# A nanobody against an HxlR-type helix-turn-helix protein

The nanobody covers a surface of its target, an HTH hxlR-type domain-containing protein, that runs from helices bearing both charged and nonpolar side chains, across neighbouring strands, to a loop rich in proline and valine.

Target sequence: MSVNCKSSYNCPVEATIDLIGGKYKSVILWHLMGKTLRYSELHKLVPKATDKMLAQQLRELENDGLINRKVYPVVPPKTEYSLTDFGNTLAPILDAMCDWGTVYLDEVNILPTCCKSQK

Starting nanobody: QVQLVESGGGSVQAGGSLRLSCAASGNDVGELYIGWFRQGPGKEREGVASIDLANGITYYTDSVKGRFTISQDNAKNTIYLQMNSLKPEDTAMYFCAGWPPEADLDPSSDDAAYWGRGTQVTVSS

Structure prediction before any mutation:
């Protein structure tokens, strides 16, 4: 597992943001909790992301050691994604984000487009 | 923004050889899968061979293993498909495509890919 080591953090929250603060990174990690997903399945769960953006976010998550990418040797190659052991340690954070977001959406009367995922 | 330009198609007798070229240009080309796909008359587009430009690993569909070889010339930013022992069933329009390794490519509908215009290969019996 590769850890992204930066030499200058003013606050530990900055380190967390560096790892999961991208546009779709936390949502990707949330959907991978307890699951192995094909790229097409993951894209359906993050439909607002372009293929370019989703591929870039997945590359960064893999480089940061948070997800595994498994490649099947067919043409074209097929990929599957899952959390690493390191990525799984984020579960309490992702749960808290979901809980807070749920309360917020209820308060502002917004029904999310997809249902809250339960594992 | 990747551009892919194929060349090298033509007509050949069964048992013959052809080499297709795909000239690739653009940002971050070296981080892509590049592959060859073909579409025969009345058939859907299918994968033939692909190469991971970052590490050189190659993939082949079963029907071409041992006959076709995909390779890269880093100096020319060109990907080749050497086609040996050609059969009439290899007759098709051949397309070069590029896509990020993180994404699955669906040859028929995936807009995450960059496609060339195709080059015709015709194998007569």
């Amino acid at each position: 597992m590769s850890v992204n080591c930066k030499s200058s953090y003013n606050c530990p929250v900055e380190a967390t943001i560096d790892l999961i603060g991208g546009k779709y990174k936390s949502v990707i990690l949330w959907h991978l909790m307890g699951k192995t997903l094909r790229y097409s399945e993951l894209h359906k769960l993050v439909p607002k992301a372009t293929d370019k953006m989703l591929a870039q976010q997945l590359r960064e998550l893999e480089n940061d050691g948070l997800i595994n990418r498994k490649v099947y040797p067919v043409v074209p190659p097929k990929t599957e994604y899952s959390l690493t052991d390191f990525g799984n340690t984020l579960a309490p954070i992702l749960d808290a984000m979901c809980d807070w977001g749920t309360v917020y959406l209820d308060e502002v009367n917004i029904l999310p487009t997809c249902c809250k995922s339960q594992k | 923004q990747v551009q892919l330009v194929e060349s090298g198609g033509g007509s050949v007798q069964a048992g013959g050889s052809l080499r297709l070229s795909c000239a690739a240009s653009g940002n971050d080309v070296g981080e892509l899968y590049i592959g060859w796909f073909r579409q025969g008359p009345g058939k859907e587009r299918e994968g033939v061979a692909s190469i991971d430009l970052a590490n050189g690993i190659t993939y082949y569909t079963d029907s071409v293993k041992g006959r076709f070889t995909i390779s890269q010339d880093n100096a020319k930013n060109t990907i080749y498909l050497q086609m040996n022992s050609l059969k009439p069933e290899d007759t098709a329009m051949y397309f070069c495509a590029g896509w990020p390794p993180e994404a699955d490519l669906d040859p028929s509908s995936d807009d995450a890919a960059y496609w060339g215009r195709g080059t015709q290969v015709t194998v007569s019996s």

All structures and outcomes here are computed predictions, and none has been measured. Residues are numbered sequentially along each chain, not by an antibody scheme. Each trial makes substitutions in the template, meaning the best binder so far.

## The CDR3 aspartate and CDR1

Trial 1. Binder Y33 rests on target P77. Binder D104 forms a salt bridge with target R38, lies against Y39 and K78, and hydrogen-bonds to T79. What does Y33Q/D104F do?

Result: The pair is predicted to impair binding, and no reliable pose emerges. Phenylalanine cannot supply aspartate's charge or hydrogen bonds, a plausible cause, although losing the tyrosine ring may also matter.

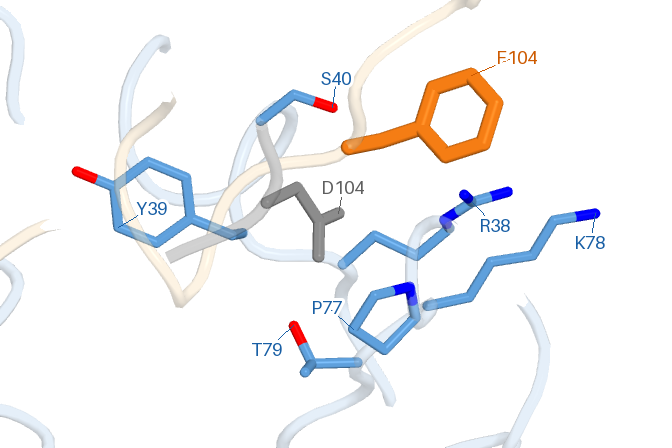
D104F is shown with the old side chain in gray, the new one in orange, and target residues including R38, Y39 and T79 in blue. Throughout, dashed lines are the polar contacts of just the one model drawn; a bond that most other predictions lack is treated as absent in the text.

Trial 2. Binder S50, in CDR2, grazes target V75 and P77. What if it changes along with the same two positions, in Y33I/S50W/D104I?

Result: The modelled interaction gets much weaker, and the binder's placement is uncertain. Isoleucine also lacks the polar chemistry of D104, and tryptophan may crowd the target loop, but these effects cannot be separated.

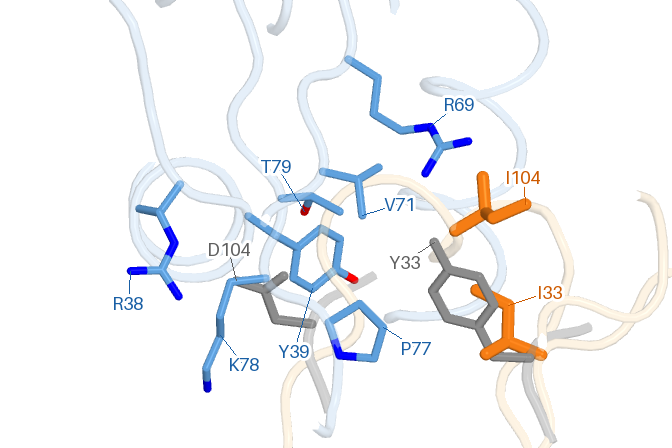
D104I and Y33I are laid onto the template's pose, near target R38, Y39, P77 and T79.

Trial 3. Binder G30, in CDR1, has no lasting contact with the target. How does G30S fare?

Result: Predicted binding is about the same, and the template is kept. Serine makes no steady contact either, which probably explains the indifference.

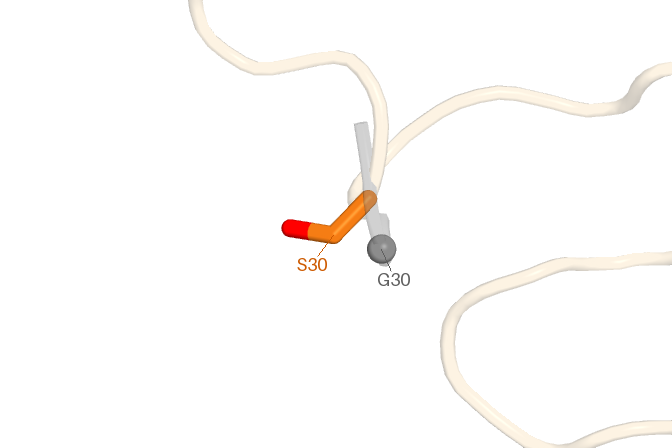
G30S is shown with no target residue near enough to draw.

## The proline-rich loop and the helical face

Trial 4. Binder W99 and P107 both lie against target P76, while binder S50 skims target V75 and P77. What follows from S50N/W99A/P107G?

Result: These substitutions are expected to reduce affinity, and their contacts cannot be assigned with confidence. Removing two rings around target P76 probably costs nonpolar contact, though no single change is isolated.

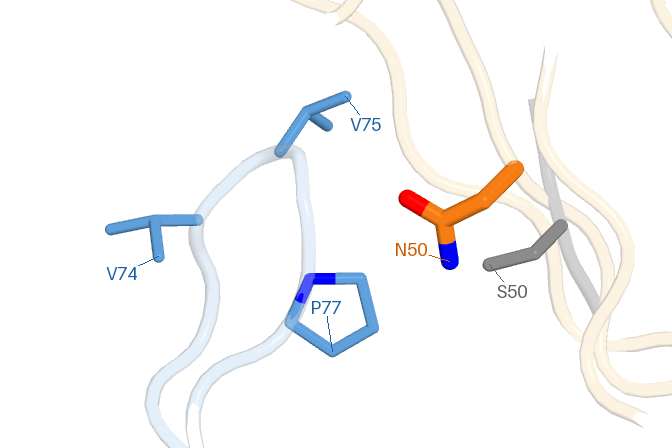
S50N appears beside target V74, V75 and P77.

Trial 5. Binder L53, in CDR2, has no steady partner, and binder A112, in CDR3, touches target D51 on a helix. What is the effect of L53V/A112N?

Result: This pair is predicted to improve binding and enters the template. V53 still has no steady partner, N112 still meets target D51, and binder Y59 gains contact with target V71. A small shift in seating is possible, but the contacts do not clearly explain the gain.

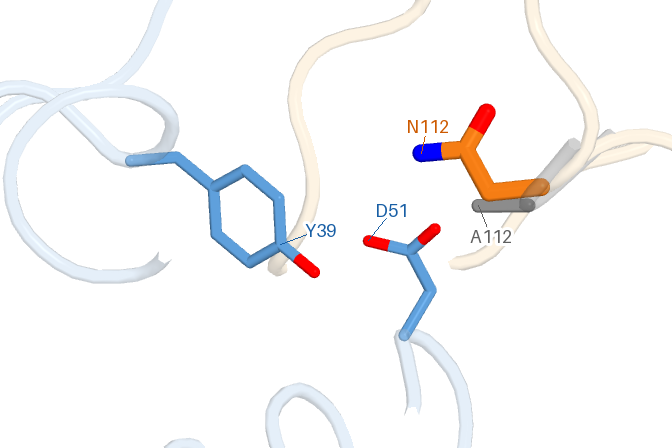
A112N is drawn with target Y39 and D51.

Trial 6. The backbone of binder P101 hydrogen-bonds to target R69, and binder A103 touches target Y39. Binder E102 lies along target A55, L58 and R59, forming a salt bridge with R59 and a backbone hydrogen bond to Y81, near the like charge of E62. What does P101Y/E102W/A103Q do?

Result: Expected affinity hardly changes, so the template stays. Y101 hydrogen-bonds to target R59 and leans on R69, W102 covers target Y39 and A55, and Q103 touches target Y39 and hydrogen-bonds to D51. Binder P100 loses target A55, while binder D104 loses target Y39 and a hydrogen bond to T79. The new contacts seem to offset these losses and that of the E102 salt bridge.

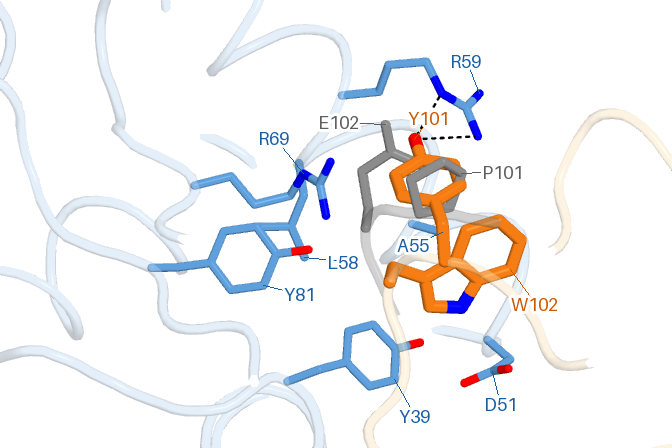
E102W and P101Y are shown among target residues including Y39, A55, R59 and R69.

## CDR2 and CDR3 around the target loop

Trial 7. Binder Y59, in CDR2, spreads over target V71, P73 and P77. What happens with Y59N?

Result: The modelled interaction holds about level, and the substitution is not kept. N59 reaches only target P73, which suggests that the ring's wider contact brings little net benefit.

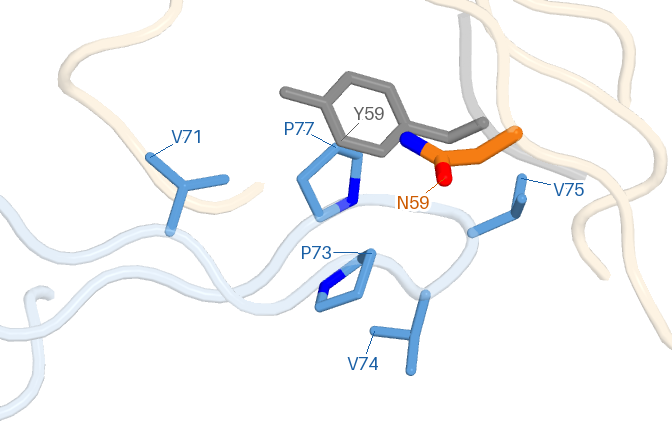
Y59N appears with target V71, P73, V74, V75 and P77.

Trial 8. Binder S50 brushes target V75 and P77, binder Y59 covers target V71, P73 and P77, and binder N112 meets target D51. How does S50D/Y59S/N112G fare?

Result: The combination is expected to enhance affinity and becomes the template. D50 settles against target P77, while S59 only grazes target V75 and G112 scarcely reaches target D51. Closer contact at position 50 may help, but this trial alone cannot assign the credit.

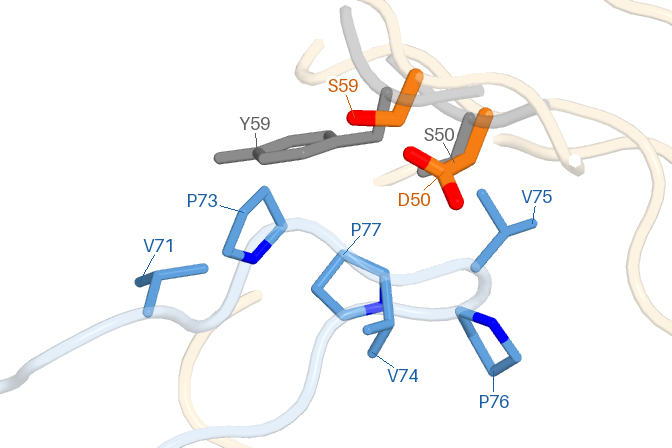
Y59S and S50D are drawn beside target V71 and the loop from P73 to P77.

Trial 9. Binder L105, in CDR3, sits against target P76. What comes of L105M?

Result: Methionine is predicted to diminish binding. It still touches target P76, so the contacts offer no clear explanation. Branched leucine may fit the proline better than a more flexible chain does.

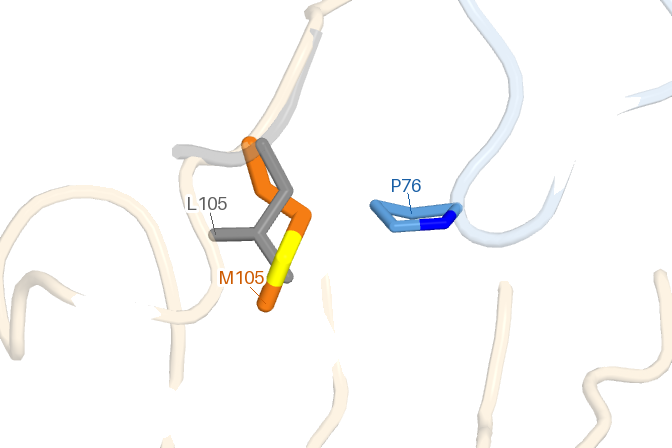
L105M is shown next to target P76.

Trial 10. Binder Y33 and D50 both rest on target P77, and binder S59 lightly touches target V75. What does Y33D/D50G/S59G do?

Result: Expected affinity falls sharply, with no dependable pose. Stripping away both side chains that meet target P77 is a likely cause, and the glycines may also loosen CDR2.

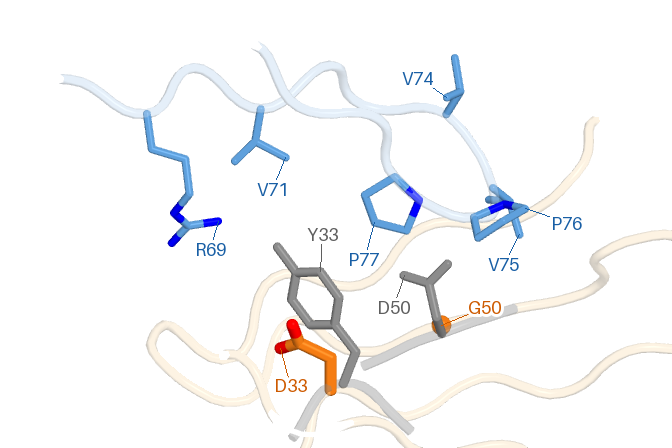
D50G and Y33D are laid onto the template's pose, near target R69, V71 and V74 to P77.

Trial 11. Binder D50 lies against target P77. What happens when D50S alone restores the starting residue?

Result: The reversion is predicted to impair binding greatly. Serine again only skims target V75 and P77. Aspartate therefore matters in this template and probably contributed to the gain in trial 8. It forms no salt bridge with the target, so its longer reach may be what counts.

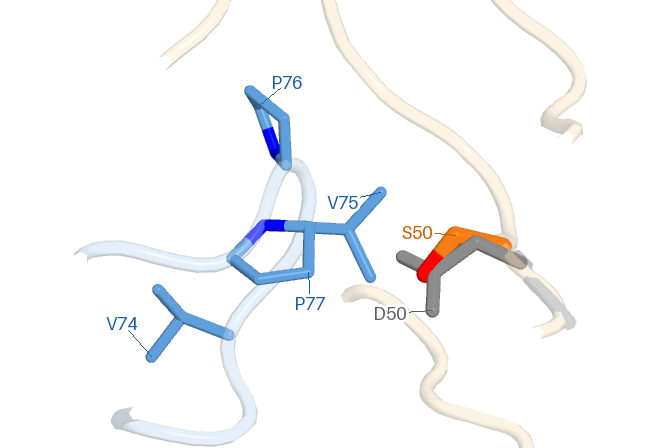
D50S appears beside target V74, V75, P76 and P77.

## The middle of CDR3 and the CDR2 edge

Trial 12. Binder A103 touches target Y39 on the helical face. What is the effect of A103I?

Result: Isoleucine is predicted to boost binding and joins the template. It keeps target Y39 and also reaches D51 and A55. The larger nonpolar side chain probably fills space that alanine leaves open.

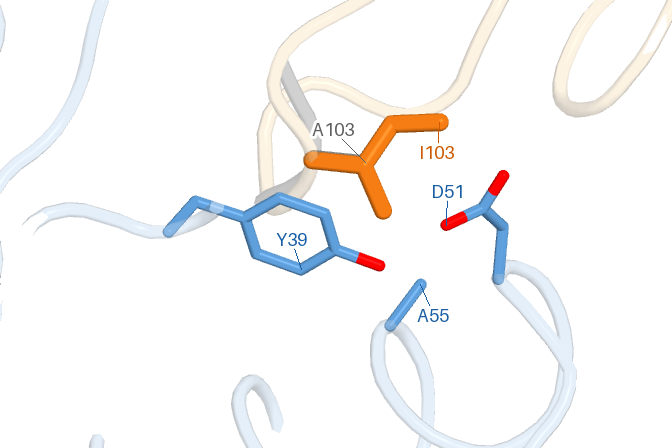
A103I is drawn with target Y39, D51 and A55.

Trial 13. Binder D104 pairs with target R38, contacts Y39 and K78, and hydrogen-bonds to both the backbone and side chain of T79. How does D104E fare?

Result: Predicted affinity is essentially unchanged, and aspartate stays. Glutamate preserves all but the side-chain bond to target T79, and binder D50 gains contact with target V75. Keeping the carboxylate appears to matter more than its exact reach.

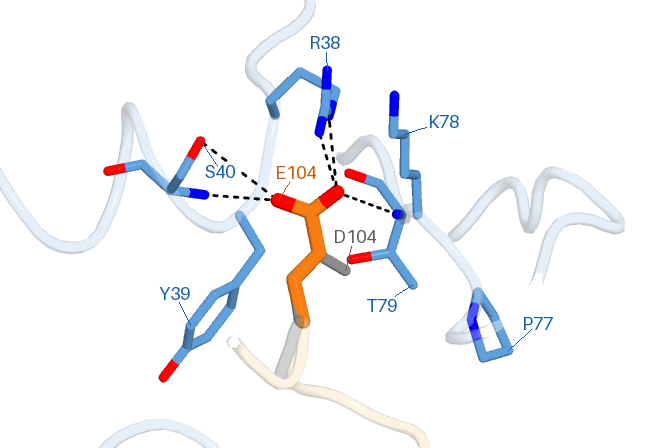
D104E is shown among target residues including R38, Y39, K78 and T79.

Trial 14. In this template, binder S59 makes only glancing contact with target P73, V74 and V75. What follows from S59D?

Result: The modelled interaction is about as strong as before, so serine remains. D59 sits more firmly on target P73 and V75, and binder D50 also meets target V75. As in trial 7, the amount of contact at binder position 59 seems to matter little.

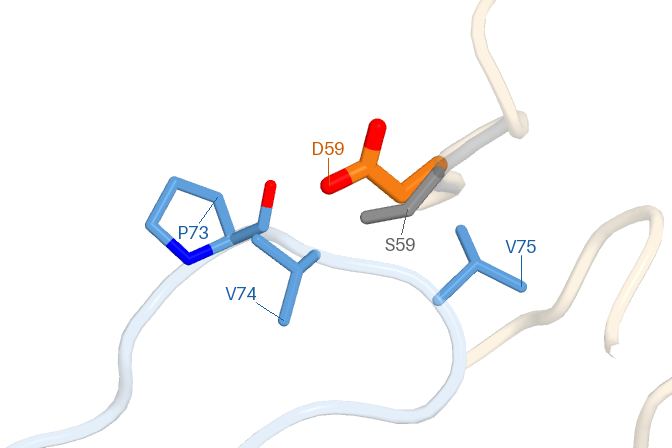
S59D appears with target P73, V74 and V75.

Trial 15. Binder D50 meets target P77, binder I103 spans target Y39, D51 and A55, and binder L105 touches target P76. What does D50S/I103G/L105V do?

Result: The set is expected to reduce affinity severely, and the pose becomes uncertain. Every side chain shrinks, probably loosening the fit at both the loop and the helices. D50S alone already causes a large predicted loss, so the cost of the other two is unknown.

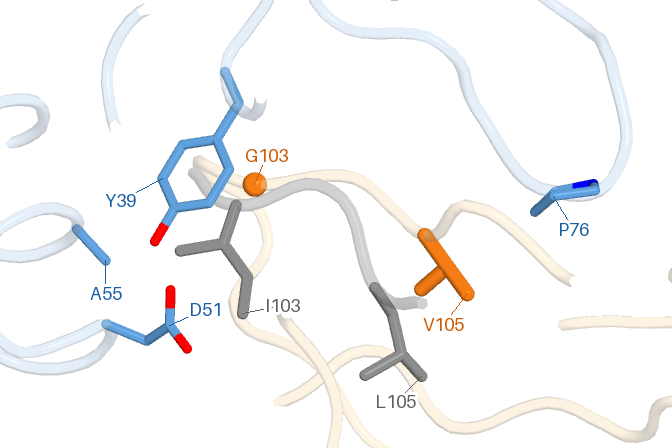
I103G and L105V are drawn with target Y39, D51, A55 and P76.

Trial 16. Binder I103 lies against target Y39, D51 and A55, binder D104 engages target R38, Y39, K78 and T79, and binder P107 rests on target P76. What comes of I103L/D104S/P107I?

Result: The modelled interaction gets far weaker, leaving no trustworthy pose. Losing the carboxylate at position 104 would fit trials 1, 2 and 13, but a different shape at 103 or the loss of proline's rigidity could contribute.

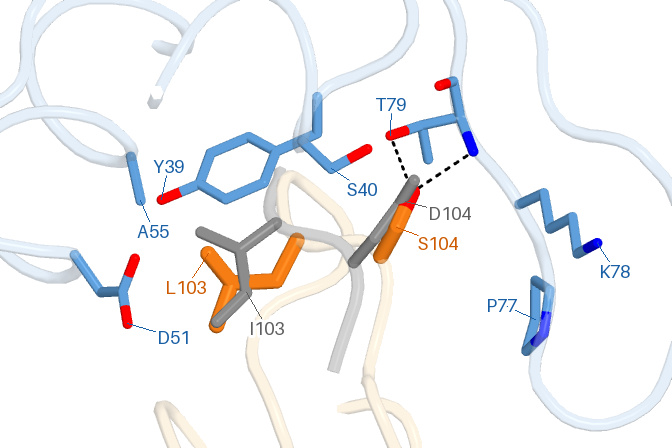
D104S and I103L are shown near target residues including Y39, D51, A55 and T79.

## The whole interface

The best design comes from trial 12. It carries S50D/L53V/Y59S/A103I/A112G relative to the start, is predicted to bind far better, and has a confidently modelled interface.

Final nanobody: QVQLVESGGGSVQAGGSLRLSCAASGNDVGELYIGWFRQGPGKEREGVADIDVANGITSYTDSVKGRFTISQDNAKNTIYLQMNSLKPEDTAMYFCAGWPPEIDLDPSSDDGAYWGRGTQVTVSS

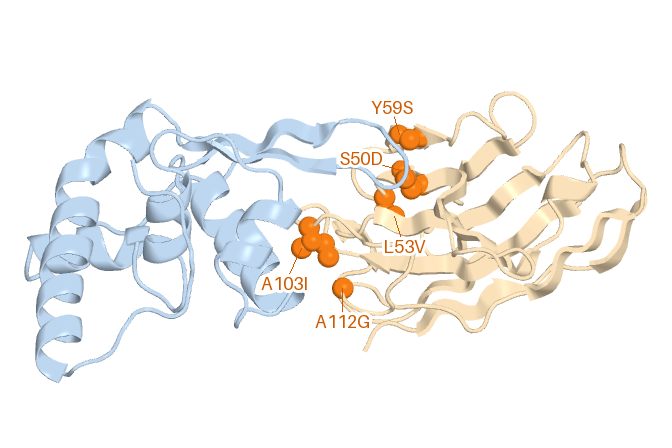
The final complex shows the target in pale blue and the binder in pale orange, with side chains that differ from the start as orange spheres.

At the target loop, the predictions favor a close fit around the prolines: binder F37, W99, L105 and P107 around target P76, and binder Y33 and D50 against target P77. Single substitutions support aspartate over serine at 50 and leucine over methionine at 105. The evidence for Y33, W99 and P107 comes only from combined changes, and F37 is untested.

At the helices and strands, they favor a larger nonpolar residue, isoleucine, at binder position 103, and an acidic residue at 104 to meet target R38 and the T79 backbone. Binder E31 and E102 pair with target R59, although an alternative with aromatic residues at 101 and 102 fares similarly. Binder positions 30 and 59 tolerate the single substitutions tried.

The predictions argue against shrinking the side chains around target P76 and P77, with binder position 59 as the exception, and they disfavor every combination tried that removes the negative charge at binder position 104.